Designing a minibinder against a CheY-like protein from Bradyrhizobium

The target was a putative two-component response regulator receiver (CheY-like protein) from Bradyrhizobium.

Target sequence: MAGPMRANDRARILIVEDDPLIGFDLAVELEHAGFAVVGVAPSVAKALTLFEQHGCDLAILDVNLGRETSAPIASMLAAAHVPFIGVTGYLVDQCPPEFSAVPLLSKPFQTTRLVAELRRQLSTQS

Starting binder sequence: RELTEEERDRIVEIAFERLKRRYERQGVKNAEEYAKEFAERVRHILETNKKWREAIIEEVYEPAQ

This is the structural model for those sequences.
Amino acid sequence: MAGPMRANDRARILIVEDDPLIGFDLAVELEHAGFAVVGVAPSVAKALTLFEQHGCDLAILDVNLGRETSAPIASMLAAAHVPFIGVTGYLVDQCPPEFSAVPLLSKPFQTTRLVAELRRQLSTQS
Amino acid sequence: RELTEEERDRIVEIAFERLKRRYERQGVKNAEEYAKEFAERVRHILETNKKWREAIIEEVYEPAQ
């Protein structure tokens, strides 16, 4: 039986972005698009804590978090078999290797592009 | 907790300046236009979304330690 798509069965997204205003704006946009946001993490340490406490179905990782990259989170998510999307203002060739096999979206991106990619990622997991 | 109009205006201006500057460093065309749109979305959040307004206040206005 194919499972019904209900309004309250929203995929749970973790956002990792060092600027809290950018992260919260994105969270609002994702909620409007029908996702649930587990949290917005401005650092690797906070992202690890949120993931350990709540988990997620998919994560959005800004590659560069100011003083650090999100590569440690990308590694942990890959090991846990949790899909993630990278978001960057850098050229693709300059991203850490942890992002080499995942979708990367360049800033600025359209919300419709992000939502489409999130849905593609979620449909490819079993 | 409610913000004064002045406090909201300041957060909105911070949002505008930070995104504009960030996008200019990255070579994004029309950085100012994107920053204006972003700032207006932040203002809307502060005025209408209690959950995310409180998140903005906690993380941006009163950061931990």

All structures and outcomes described here were predicted by computation, and none was measured in an experiment.

1. Predicted affinity following Y34I/F38Y/I56F/A64L turned out far lower than for the starting design, which remained the baseline. Binder Tyr34 had rested against target Pro108, binder Phe38 against target Leu21, Ile22 and Asp25, and binder Ile56 against target Leu21 and Phe24. Binder Ala64 had no lasting contact. The mutant could not be placed reliably on the target. Larger side chains may have crowded target Leu21, but no single substitution could be blamed.

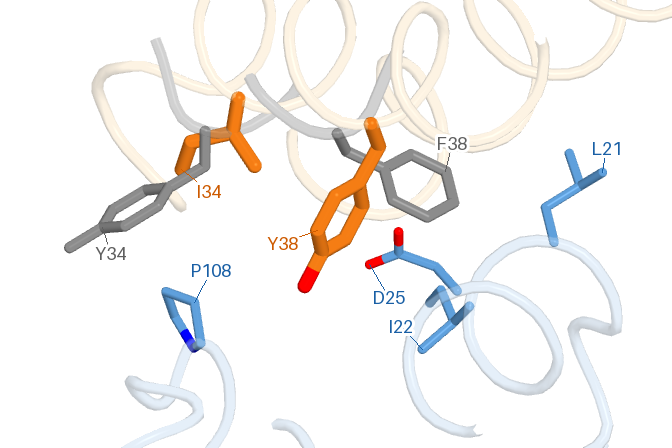
F38Y and Y34I with target Leu21, Ile22, Asp25 and Pro108, showing old side chains in gray, new ones in orange and target residues in blue. Throughout, dashed lines are the polar contacts of just the one model drawn; only those that persist from model to model count as bonds in the text.

2. When W52Y was introduced, we saw tighter predicted binding, and this mutant became the baseline. In the binder's third helix, tyrosine kept tryptophan's packing against target Phe24, Ala27, Val28 and Glu31 and its hydrogen bond to Glu31, but no longer reached target Val37 or Val40. The smaller polar ring perhaps fitted the target helix more comfortably, although no new contact explained the gain.

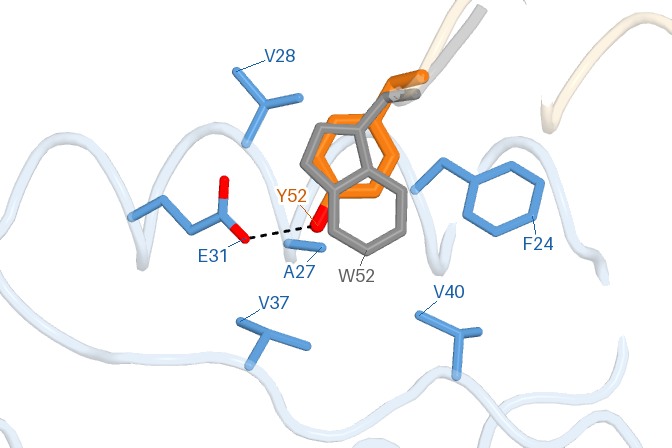
W52Y with target Phe24, Ala27, Val28, Glu31, Val37 and Val40.

3. Introducing D9N/L19F/R22K/V28I into the binder raised its predicted affinity, and all four substitutions were carried forward. Binder position 9 stayed out of contact, while Phe19 put a larger hydrophobic surface against target Ile22. Binder Lys22 kept arginine's salt bridges to target Glu17, Asp18 and Asp62 and stayed near the like-charged target Lys107, but left target Ile22. Binder loop residue 28 moved from target Pro108 to Lys107, which binder Tyr23 now also touched. The credit could not be divided among these changes.

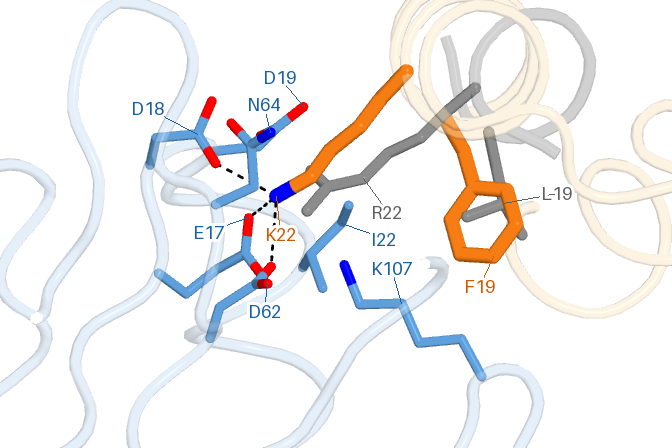
R22K and L19F with target residues including Glu17, Asp18, Ile22, Asp62 and Lys107.

4. Due to Y23F, the modelled interaction was severely undermined, and the baseline stood. Without its hydroxyl, the ring shifted from target Lys107 to Ile22. Binder Phe19 gained contact with target Leu21, while binder Phe38 lost it. The hydroxyl may have kept the ring in more polar surroundings, where it did not disturb the hydrophobic packing.

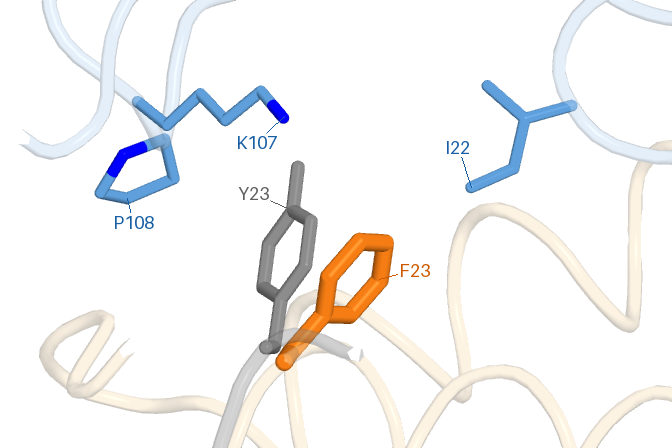
Y23F with target Ile22, Lys107 and Pro108.

5. Computed affinity following K22R/I28V/E40K/Y52W turned out much lower, so the mutant was dropped. Three substitutions restored starting residues and their contacts: binder Arg22 with target Ile22, binder Val28 with target Pro108, and binder Trp52 with target Val37 and Val40. The loss was consistent with undoing earlier gains, though the charge reversal at binder position 40, outside the interface, might also have contributed.

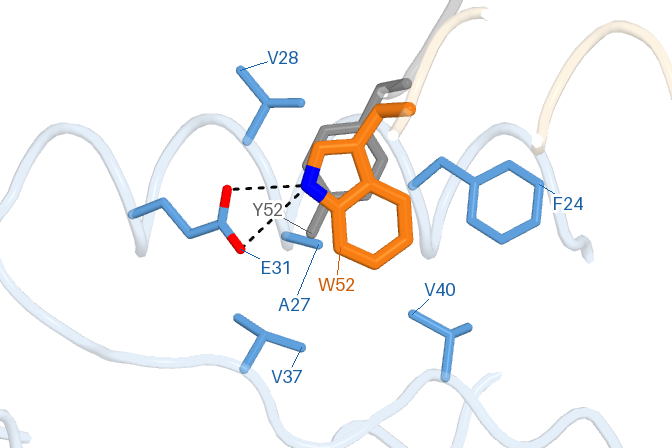
Y52W with target Phe24, Ala27, Val28, Glu31, Val37 and Val40.

6. With V60Y, we saw far looser predicted binding, and valine was retained. Both side chains reached from the binder's third helix to target Leu21, but in the mutant, binder Arg18 and Glu59 lost touch with that leucine. Tyrosine was probably too bulky for a site that suited a compact hydrophobic residue.

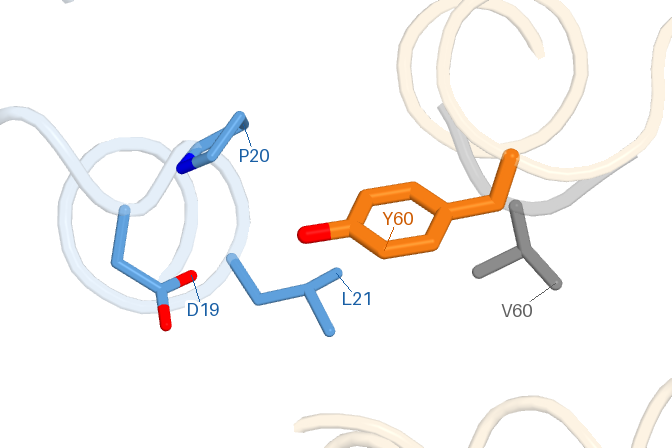
V60Y with target Asp19, Pro20 and Leu21.

7. Introducing R41Y sharply lowered the binder's predicted affinity, leaving the baseline in place. Arg41, in the binder's second helix, had lain against target Asp25 and formed a salt bridge with it. Neutral tyrosine could not supply that charge pairing, a likely reason why no dependable bound arrangement emerged.

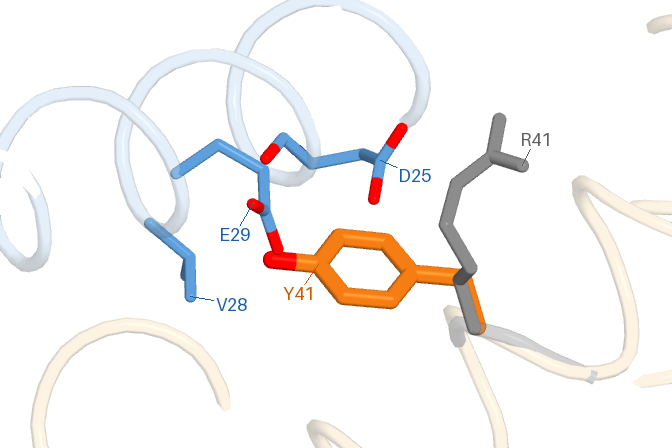
R41Y, overlaid on the earlier design's pose, with target Asp25, Val28 and Glu29.

8. Under K51R, the modelled interaction was essentially undisturbed, and lysine stayed. Either residue formed a salt bridge from the binder's third helix to target Glu31, suggesting that the shape of the positive group mattered little here.

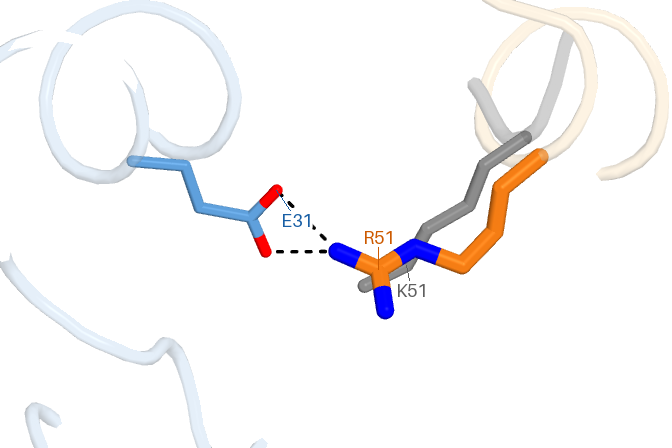
K51R with target Glu31.

9. Predicted affinity following A64L turned out higher, making this mutant the baseline. Neither residue, near the binder's C-terminus, held a contact with the target. Elsewhere, binder Glu59 moved from target Pro20 and Leu21 to Phe24, binder Val60 gained target Pro20, and binder Arg18 left target Leu21. The effect was presumably indirect, perhaps a resettling of the third helix. The same substitution had been part of the first mutant, showing how a group can conceal a useful change.

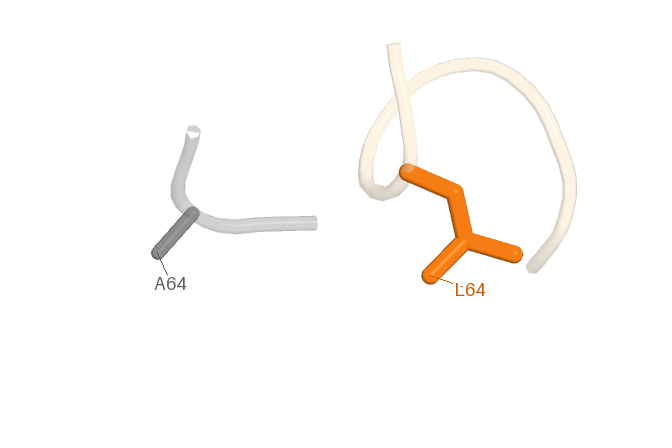
A64L, with the old binder overlaid on the new pose and no target residue near enough to draw.

10. When H44R was introduced, predicted binding held roughly steady, and histidine was kept. Neither side chain engaged the target from this site in the binder's second helix, so the added charge apparently found no partner there.

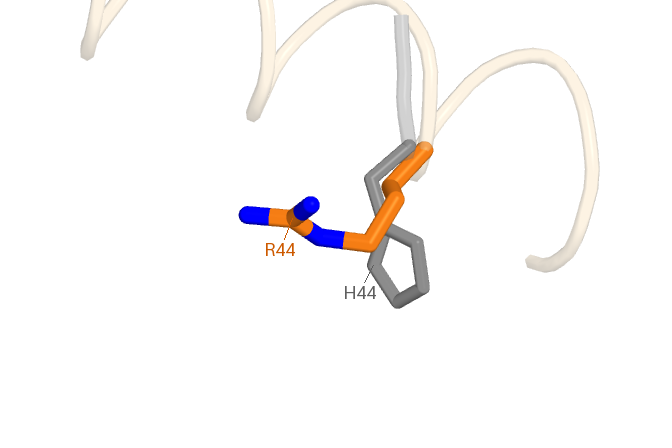
H44R, with no target residue near enough to draw.

11. Introducing A55L kept the binder's computed affinity about level, and the baseline did not change. Alanine in the third helix already touched target Phe24, and leucine did the same. There seemed to be room for a larger hydrophobic group, but no reward for it.

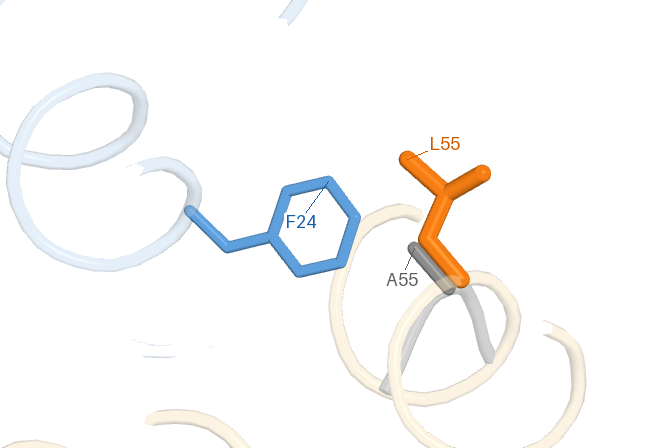
A55L with target Phe24.

12. After V12A, the modelled interaction was largely undisturbed, and valine remained. This position in the binder's first helix had no persistent target contact in either form, which probably explained why trimming it mattered little.

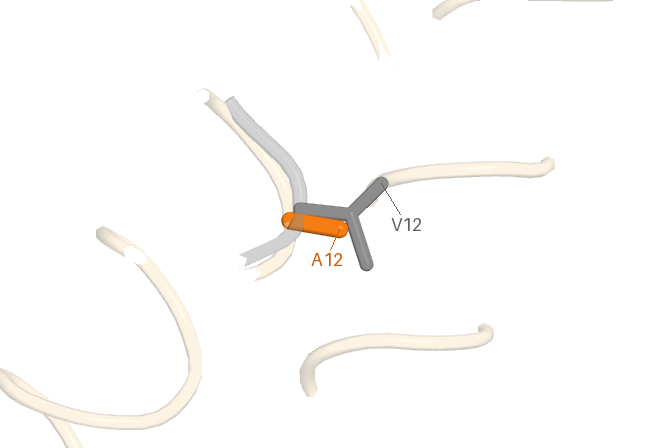
V12A, with no target residue close enough to show.

13. Predicted affinity following I14L/K22R/F38L/P63K turned out far lower, and none of these was kept. Binder Phe38 had covered target Leu21, Ile22 and Asp25, whereas leucine only grazed Asp25. Binder position 14 lost a marginal contact with target Leu21, binder Arg22 again reached target Ile22, and binder position 63 stayed out of contact. Losing the aromatic ring was a plausible cause, but it was not tested alone.

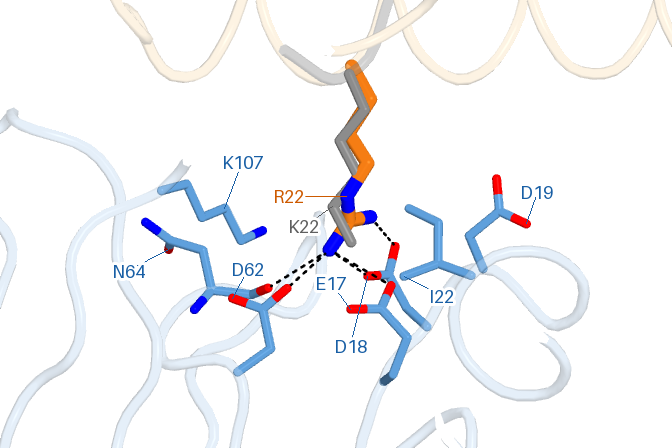
K22R with target residues including Glu17, Asp18, Ile22, Asp62 and Lys107.

14. With E59Y, we saw about the same predicted binding, so glutamate stayed. Both residues leaned on target Phe24 from the binder's third helix. An aromatic ring apparently offered no more at this site than the nonpolar stem of glutamate.

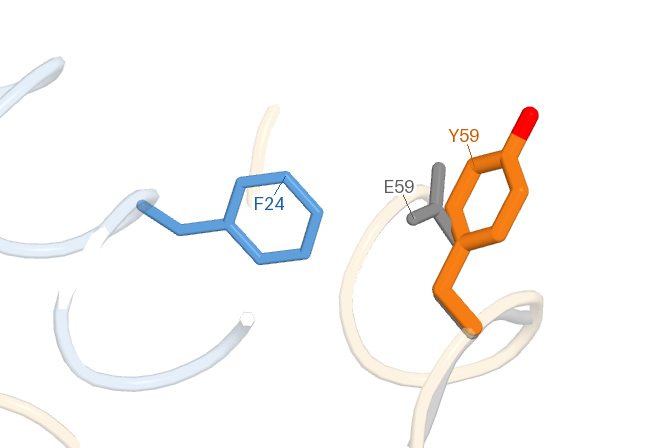
E59Y with target Phe24.

15. Introducing Y34F left the binder's predicted affinity much as it was, and the baseline was retained. The ring in the second helix still sat against target Pro108, a common aromatic and proline pairing. Unlike the hydroxyl of binder Tyr23, this one appeared dispensable.

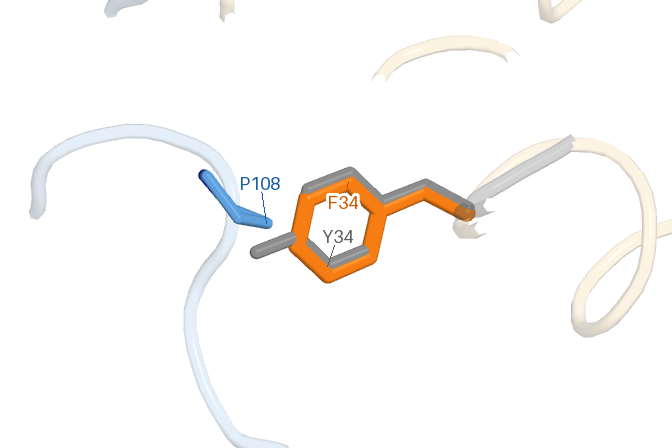
Y34F with target Pro108.

16. Due to F19R/Y34K/K51T/E59R, the modelled interaction was greatly undermined, and the mutant was discarded. Charged side chains replaced the binder rings that had met target Ile22 and Pro108, threonine removed the charge paired with target Glu31, and binder position 59 reversed its charge beside target Phe24. No convincing complex was predicted, and any of these changes could have contributed.

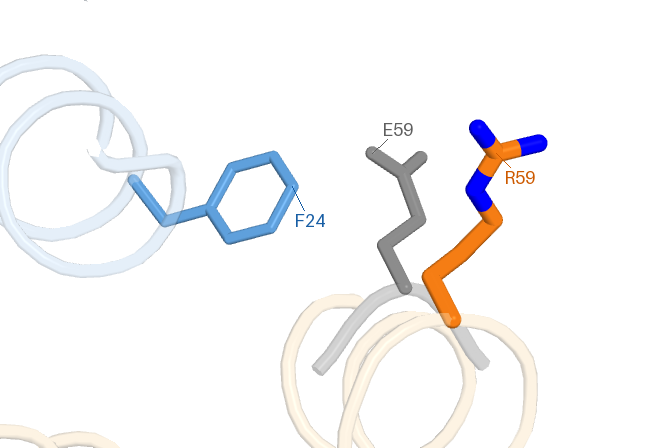
E59R, overlaid on the earlier design's pose, with target Phe24.

The best design was mutant 9, which carried D9N/L19F/R22K/V28I/W52Y/A64L and was predicted to bind far better than the start.

Final binder sequence: RELTEEERNRIVEIAFERFKRKYERQGIKNAEEYAKEFAERVRHILETNKKYREAIIEEVYEPLQ

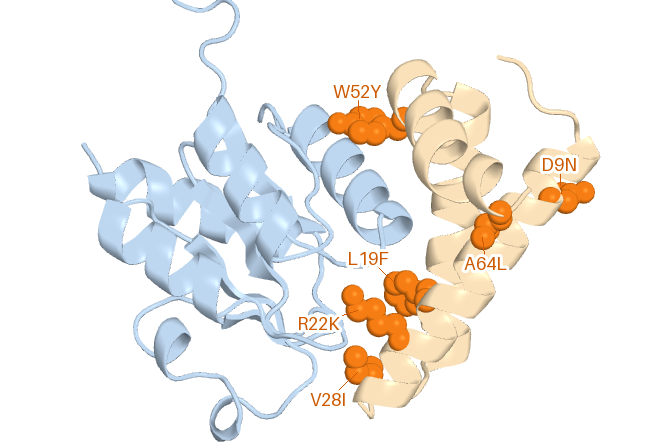
The whole final complex, with the target in pale blue, the binder in pale orange and side chains that differ from the start as orange spheres.

Overall, the predictions favored hydrophobic cover for the target helix running from Pro20 to Glu31. Binder Phe19 and Phe38 supplied rings at target Ile22, binder Ile56 and Val60 supplied aliphatic groups at target Leu21, and binder Ile45 met target Val28. At binder position 52, tyrosine was preferred to tryptophan for lying along this helix and hydrogen bonding to target Glu31.

Around that patch, the favored design matched target acids with positive side chains: binder Lys22 with target Glu17, Asp18 and Asp62, binder Arg18 with target Asp19, binder Arg41 with target Asp25, and binder Lys51, or equally arginine, with target Glu31. In the target's loop, Lys107 was met by binder Tyr23 and Ile28 and a hydrogen bond from binder Gln26, while target Pro108 accepted tyrosine or phenylalanine at binder position 34. Away from direct contact, leucine was favored over alanine at binder position 64.

The clearest things to avoid in the binder, according to the predictions, were removing the Tyr23 hydroxyl and putting tyrosine in place of charged Arg41 or compact Val60. Replacing Phe38, or putting charges at positions 19 and 34, also looked unfavorable, although that evidence came only from combined substitutions.